The target is a BRCT domain-containing protein from Xanthomonas, and the sequence shown may be a single domain of it.

Target sequence: MELVYANAVPRKDRLIQVCFTGFSAADKEVLIALASESQLEVVTSVTKSLAFLCAGDNAGPAKISKARLQGVAVLTREQFEHLLSTGEVAA

Starting nanobody, numbered sequentially along the chain: QVQLQESGGGLVQAGSSLRLACAATGSIGFIARMGWYRQAPGKQRGMVAIIGLLGTGRYADSVKGRFTISRDNAKNTVYLQMNSLKPEDTATYYCHAISYGRGGGSLESYDYWGQGTQVTVSS

Here is the predicted structure of the unmutated complex.
Amino acid sequence: MELVYANAVPRKDRLIQVCFTGFSAADKEVLIALASESQLEVVTSVTKSLAFLCAGDNAGPAKISKARLQGVAVLTREQFEHLLSTGEVAA
Amino acid sequence: QVQLQESGGGLVQAGSSLRLACAATGSIGFIARMGWYRQAPGKQRGMVAIIGLLGTGRYADSVKGRFTISRDNAKNTVYLQMNSLKPEDTATYYCHAISYGRGGGSLESYDYWGQGTQVTVSS
Repeated sequence: MELVYANAVPRKDRLIQVCFTGFSAADKEVLIALASESQLEVVTSVTKSLAFLCAGDNAGPAKISKARLQGVAVLTREQFEHLLSTGEVAA
Repeated sequence: QVQLQESGGGLVQAGSSLRLACAATGSIGFIARMGWYRQAPGKQRGMVAIIGLLGTGRYADSVKGRFTISRDNAKNTVYLQMNSLKPEDTATYYCHAISYGRGGGSLESYDYWGQGTQVTVSS
């Protein structure tokens, strides 16, 4: 058991933010539904509070670059679905 | 902060069934995984079964086909149905949960453990 708390006081009532980029409208709708079922907040930009960016095949370099500069993890759809299914973030 | 409370352990005969439950309370947040681990005296704590938010369970080989993990996300409760119990299943069973929060460049995890519930299977 390596971590119990990340910070001195974990933030209450704040949902984990995810942004989806580079997906078709149909695929994005599915991913948003999965995120909502998993109690994730979907945002449309790389915000200061964004936990991770889920990037599809058509993701533009601007959002990916901004995410990386801000230290935001970038996941593929497969990695996102793996996280929801198993609770693990694959490398 | 999350608290985990196990229930359902006990002393049973080989071949019997038990159902464990573990309820998560407190600052629930994003609990990505819940699961059950067990530890017999003199052994390391080992995974028994884990389950993500979408309900797909994963099992240790020694319990596959006999144990079933399930999760009620509305209640933040995980269950372990243990059928065809064997003396080798005797252990303290611990509930485990992983939550994720925002971190610099990666998701940060928080691990939570229950106090454990004893399962004893006699021959």

All structures and binding effects described here are predicted by computation, not measured in a laboratory.

Q: The starting nanobody is the first parent sequence. What happens with F to Y at position 30, G to K at 52 and R to Q at 102, one substitution in each CDR?

A: Predicted affinity falls. In the parent, F30 packs against target I16 and L40, G52 makes a backbone hydrogen bond with target S85, and R102 hydrogen-bonds to the target's K48 backbone. The variant has no reliable pose, so the loss cannot be traced to one site.

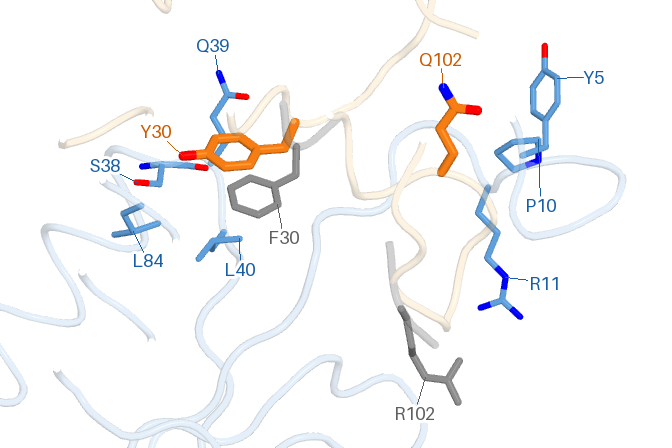
R102Q and F30Y overlaid on the parent's pose near target S38, Q39, L40 and L84, with old side chains gray, new ones orange and target residues blue. Throughout, dashed lines are the polar contacts of just the one model drawn; the text goes by what most predictions agree on, which may be fewer bonds.

Q: What about R to F at position 33, in CDR1?

A: This substitution is computed to be unfavorable. R33 lies against target E88 and forms a salt bridge with it. Phenylalanine offers bulk but no charge, so losing that pairing is a likely reason the model no longer settles on a pose.

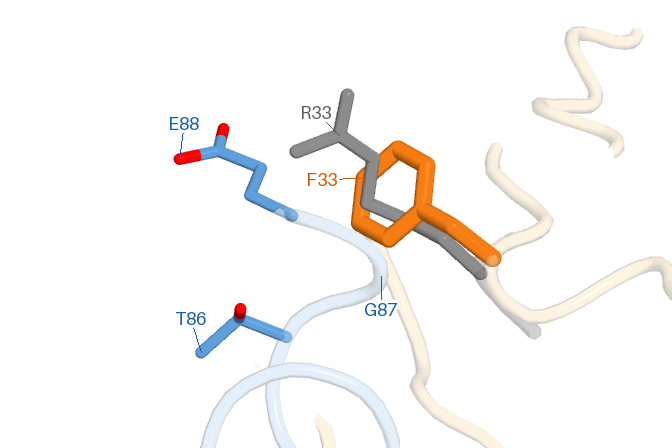
R33F beside target T86, G87 and E88.

Q: How does a design fare with F to T at position 30, G to V at 52 and G to V at 105?

A: It is predicted to be deleterious, and its placement is uncertain. Threonine is too short to cover target I16 and L40 as the ring does. Both glycines form backbone hydrogen bonds, to target S85 and G71 respectively, which branched valines might disturb.

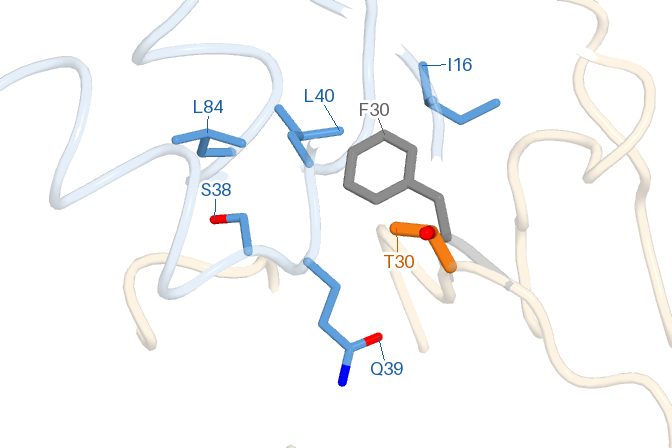
F30T overlaid on the parent's pose, near target I16, L40 and L84.

Q: Suppose we make A to H at position 32 and G to T at 105?

A: Predicted affinity falls. A32 sits against target G87, and G105 approaches target G71 backbone to backbone. Larger side chains may crowd such close fits, though without a dependable pose this remains an inference.

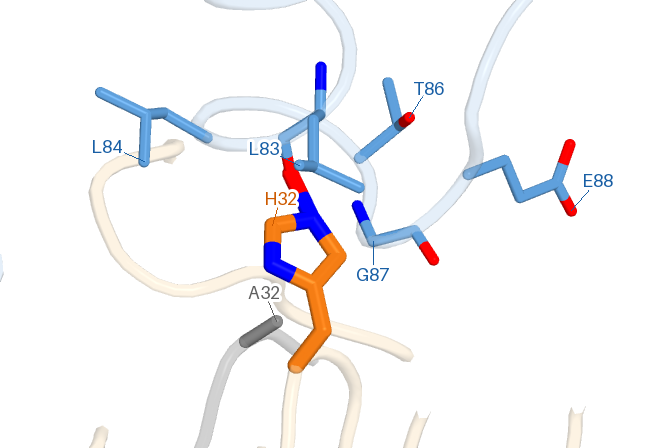
A32H near target L83, T86, G87 and E88.

Q: Within CDR3, what follows from Y to S at position 100, G to A at 101 and E to V at 108?

A: The combination is computed to be unfavorable and yields no clear binding mode. Y100 packs against target L83, G87 and V89 and hydrogen-bonds to the G87 backbone. G101 only grazes target I16, and E108 has no steady partner. The missing tyrosine is the natural suspect, but it is not tested alone.

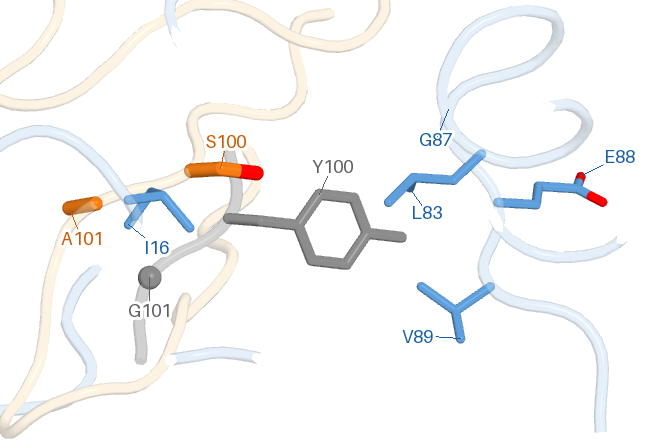
Y100S and G101A overlaid on the parent's pose, near target I16, L83, G87 and V89.

Q: And L to F at position 53, in CDR2, with Y to L at 100?

A: This pair is predicted to be deleterious. L53 rests on target S38 while its backbone bonds to target L84, and a ring may be too bulky there. Leucine at 100 stays hydrophobic but lacks the tyrosine's reach and hydroxyl. No trustworthy pose emerges to separate these explanations.

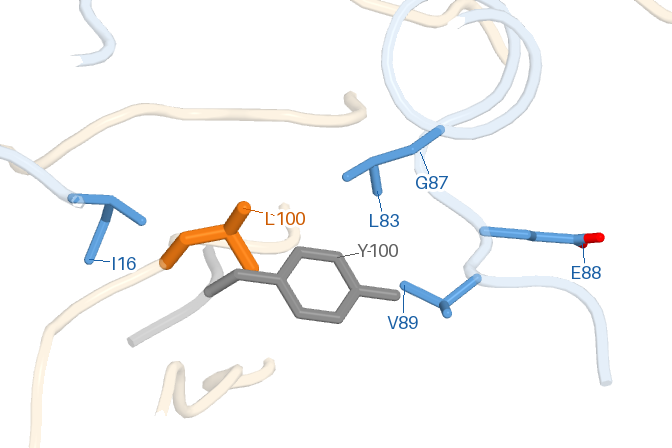
Y100L overlaid on the parent's pose, near target L83, G87 and V89.

Q: What does G to L at position 105 do by itself?

A: Predicted affinity falls, and the model cannot place the nanobody with confidence. Here the cost belongs to one substitution. Glycine allows backbone angles that other residues resist, and CDR3 may need that freedom to approach target G71, a reading that also fits the designs with valine and threonine here.

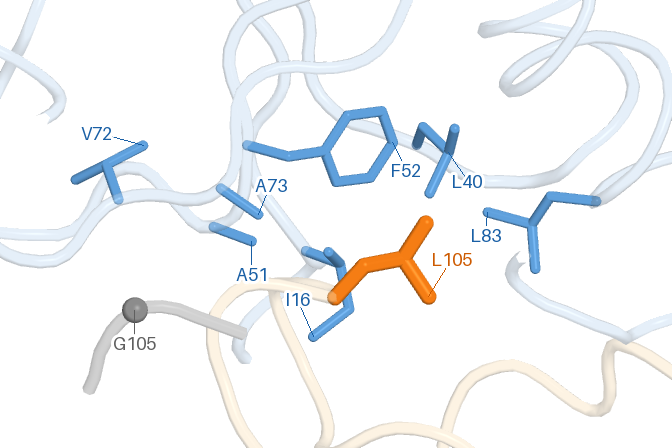
G105L overlaid on the parent's pose, near target A51, F52, V72 and A73.

Q: What does L to S at position 53 do by itself?

A: Predicted affinity rises, and this design becomes the parent sequence. Where leucine merely touched target S38, serine hydrogen-bonds to it. The backbone bond with target L84 survives, and the side chain now also bonds to that residue's backbone. Binder L54 gains packing against target E37, and framework N73 gains a hydrogen bond to the E37 backbone. A small hydroxyl seems to suit this polar spot better than a large hydrophobic group.

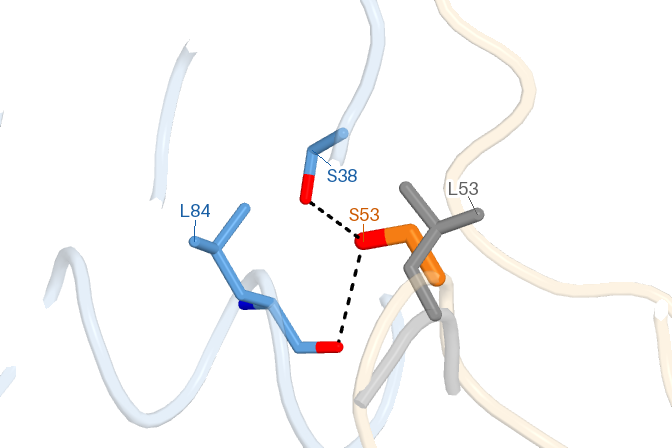
L53S with target S38 and L84.

Q: With S53 carried forward, what comes of S to T at position 27, F to Y at 30 and G to L at 105?

A: Predicted affinity falls sharply, with no convincing pose. In this parent, S27 only brushes target K12 and G105 lightly touches target G71 and V72, whereas F30 nestles among target I16, L40, L83 and L84. A hydroxyl could be costly in that nonpolar patch, but leucine at 105 is already unfavorable alone in the starting nanobody, so tyrosine need not be responsible.

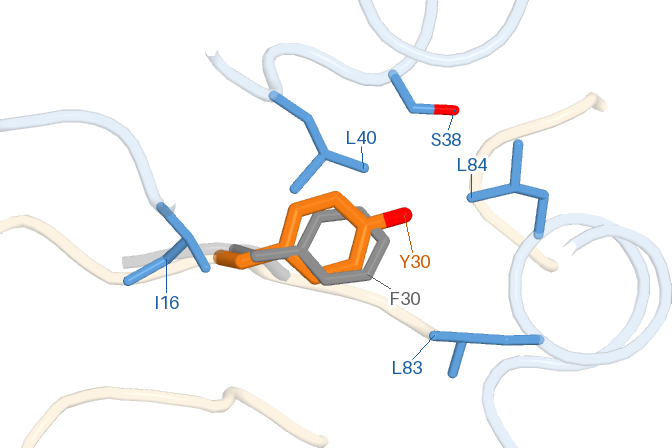
F30Y overlaid on the parent's pose, among target I16, L40, L83 and L84.

Q: How about G to N at position 52 with R to K at 102?

A: The design is computed to be strongly unfavorable, and its pose is unresolved. G52 bonds to target S85 through its backbone, while R102 hydrogen-bonds to the backbones of target K48, L50 and Q70. Asparagine may crowd the first site, and lysine keeps the charge at the second but has less scope for hydrogen bonding. This design cannot tell us which matters.

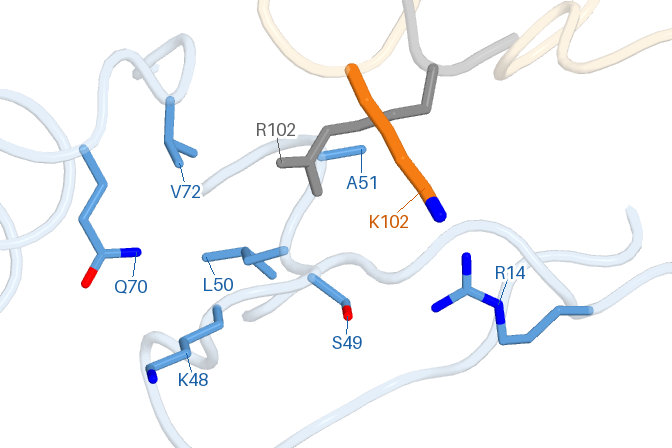
R102K near target K48, L50, A51 and Q70.

Q: What if we combine F to P at position 30, G to Y at 55 and S to D at 106?

A: These substitutions are predicted to be highly deleterious, leaving no well-defined complex. Proline removes the ring from the target's hydrophobic patch, tyrosine adds bulk where G55 skims target L84 and S85, and aspartate puts a charge where S106 makes a backbone bond with target G71. Any of these could contribute.

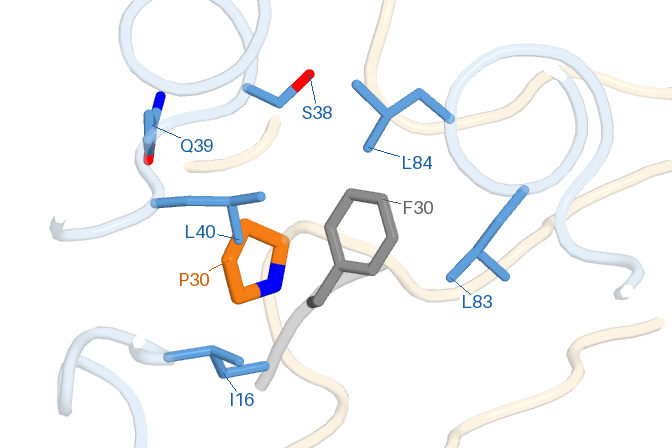
F30P near target I16, L40, L83 and L84.

Q: What is the effect of I to V at position 31, in CDR1?

A: Predicted affinity falls, and the pose becomes uncertain. I31 has no steady contact with the target, so the contacts do not explain this. It may help support the loop that carries F30 and R33.

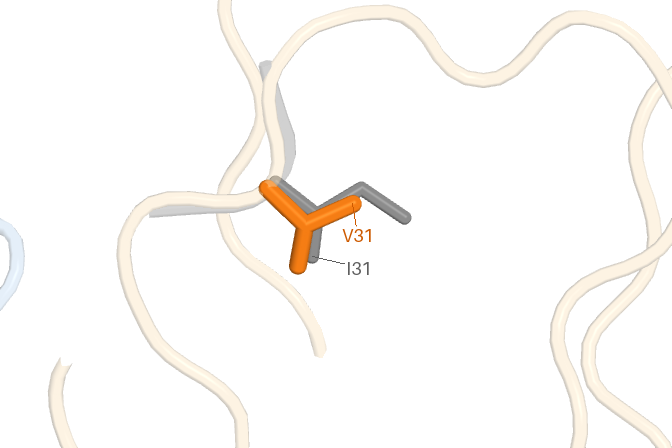
I31V overlaid on the parent's pose, with no target residue near enough to draw.

Q: What happens with R to K at position 58, R to K at 102 and S to K at 109?

A: Predicted affinity rises sharply, and all three lysines enter the parent sequence. S109 had no steady partner, but K109 forms a salt bridge with target E88. Binder R33 keeps its own bridge to E88 while losing its packing there, and Y100 gains packing on target G87. K102 bonds to the target's K48 and Q70 backbones, gives up L50 and packs against A51. Position 58 loses a faint contact with target T86.

The new charge pair is a plausible source of the gain, though it is not isolated. Lysine at 102 is evidently tolerated here, which shifts suspicion for the earlier loss toward asparagine at 52.

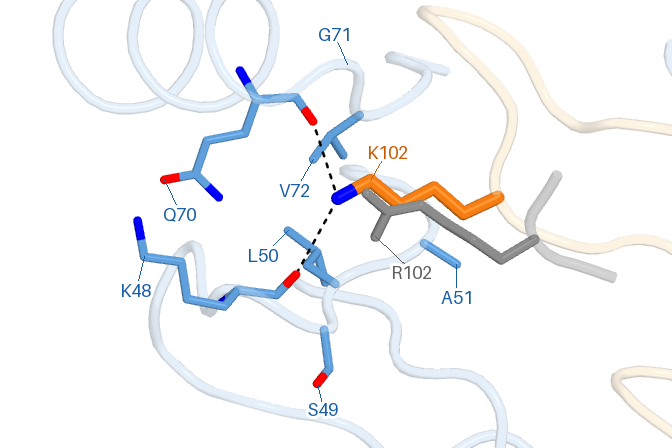
R102K near target K48, A51, Q70 and V72.

Q: From this parent, what about L to K at position 54 and S to K at 106?

A: The pair is computed to be strongly unfavorable, and the nanobody adopts a different pose. L54 packed against target L34, E37 and L84 and made a backbone bond with L84, whereas K54 merely brushes target R68. Position 106 trades light contact with target G71 and A73 for a hydrogen bond to Q39. Replacing a hydrophobic anchor with a charge may be what dislodges the binder.

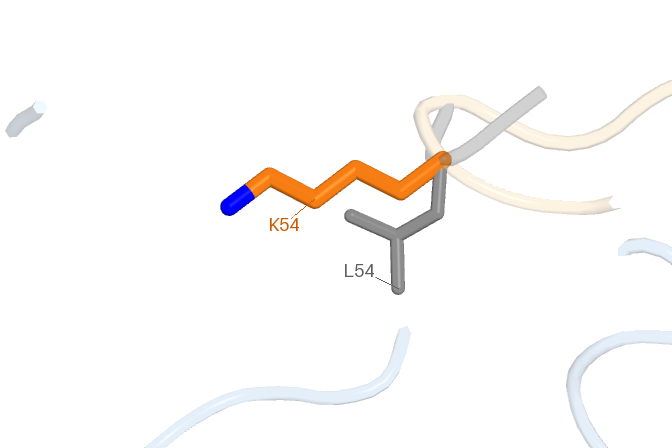
L54K with the old binder laid onto the new pose, and no target residue near enough to draw.

Q: And G to L at position 52 with L to K at 54?

A: Predicted affinity falls steeply. L52 packs against target S85 and T86, which glycine hardly reached, but the pose shifts. K54 lies on target E37 and S38, away from L34 and L84, and binder S53 and N73 lose their bonds to the target's L84 and E37 backbones. New CDR3 contacts with target G71, E88 and V89 do not compensate. CDR2 appears to depend on its close fit against the target's helices.

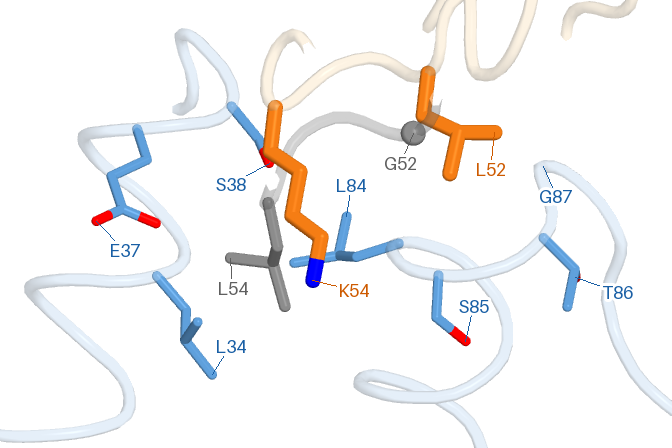
L54K and G52L near target L34, E37, S38, L84, S85 and T86.

Q: In CDR1, what follows from S to D at position 27, F to W at 30 and R to L at 33?

A: The design is predicted to be deleterious. W30 keeps the phenylalanine's contacts, reaches target F52 and hydrogen-bonds to the target's S38 backbone. However, L33 packs against target T86 instead of bridging to E88, and binder K102 and G105 lose their hydrogen bonds to the target. Position 27 has no steady contact before or after. The lost salt bridge may outweigh the larger ring, consistent with the result for phenylalanine at 33.

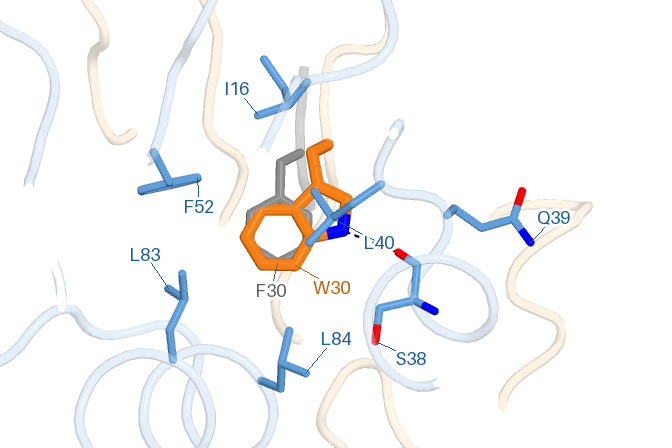
F30W among target I16, S38, L40, F52, L83 and L84.

Q: What about G to S at position 101 and S to P at 106, both in CDR3?

A: This pair is predicted to be beneficial and joins the parent sequence. The new residues touch little, with S101 grazing target I16 and P106 grazing target G71. Elsewhere, binder F30 and Y100 gain packing on target F52, and K102 on G71. In exchange, Y100 loses packing on target G87 and V89, and K102 its bond to K48. Both substitutions restrict backbone freedom, so they may steady the loop, but neither can be credited alone.

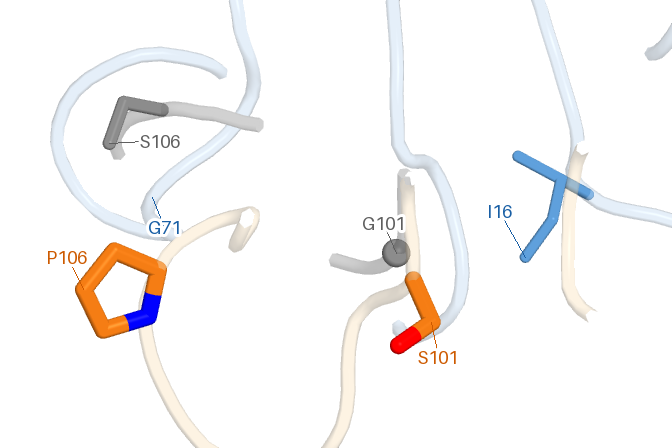
S106P and G101S near target I16 and G71, with the old binder laid onto the new pose.

Q: How do S to Y at position 101 and K to L at 102 compare with that parent?

A: Predicted affinity falls. K102 lies along target L50, A51, G71 and V72 and bonds to the Q70 backbone, while L102 packs only against S49. Y101 finds no steady partner, giving up serine's light touch on target I16. Position 102 probably benefits from a long chain ending in a hydrogen-bond donor.

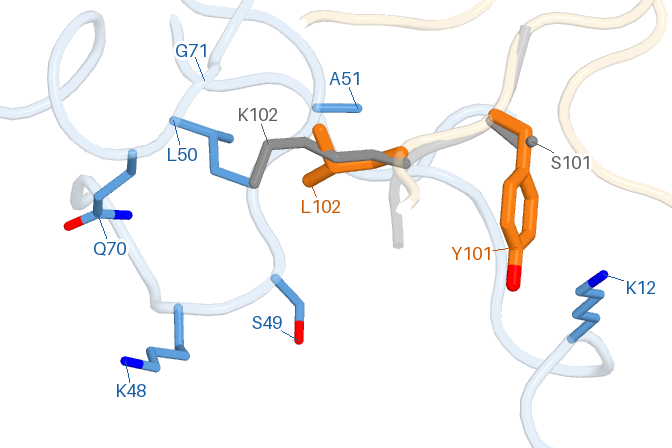
K102L and S101Y near target S49, L50, A51, Q70 and G71.

Q: What do I to L at position 98 and S to E at 101 bring?

A: They are predicted to be neutral, so the parent sequence stays. L98 packs against target G87, which isoleucine only skimmed, and E101 grazes target I16 just as serine did. Binder K102 loses packing on target G71 and V72, and L107 on A51. These gains and losses may roughly cancel.

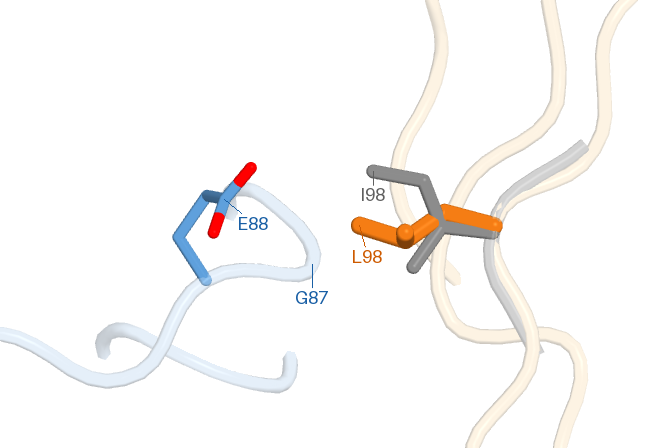
I98L near target G87 and E88, with the old binder laid onto the new pose.

The best design overall carries S53, K58, S101, K102, P106 and K109. Its interface is modelled with confidence, and its predicted affinity is far above that of the starting nanobody.

Final sequence: QVQLQESGGGLVQAGSSLRLACAATGSIGFIARMGWYRQAPGKQRGMVAIIGSLGTGKYADSVKGRFTISRDNAKNTVYLQMNSLKPEDTATYYCHAISYSKGGGPLEKYDYWGQGTQVTVSS

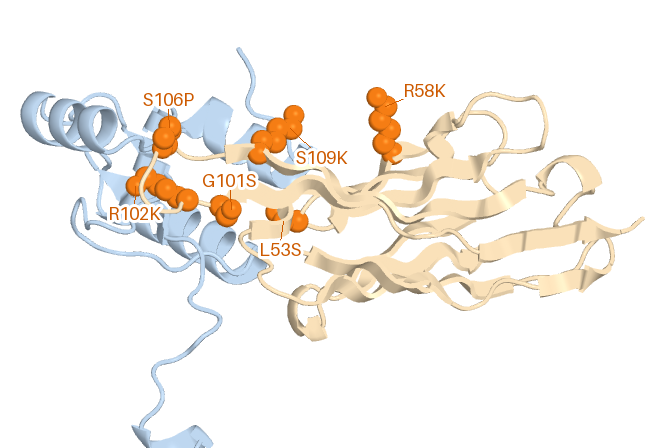
The final complex, with the target pale blue, the binder pale orange and side chains that differ from the start as orange spheres.

For this target, the predictions favor hydrophobic anchors surrounded by hydrogen bonds to its backbone. Binder F30 covers target I16, L40, F52, L83 and L84, with Y100 adjoining on F52 and L83 and bonding to G87. Binder L54 rests on target L34, E37 and L84, and L107 on A51 and F52. Position 53 favors a small hydroxyl for target S38 and the L84 backbone, while framework N73 and A74 reach target E37 and Q39. Positive charges at 33 and 109 pair with target E88, and a long basic residue at 102 reaches the Q70 backbone. Serine at 101 and proline at 106 are favored together.

The predictions argue against a hydrophobic residue at 33, valine at 31 and leucine in place of G105. Designs that enlarge A32 or G52, put a charge at 54, or replace the ring at 30 or 100 are also computed to be unfavorable, although those changes appear only alongside others.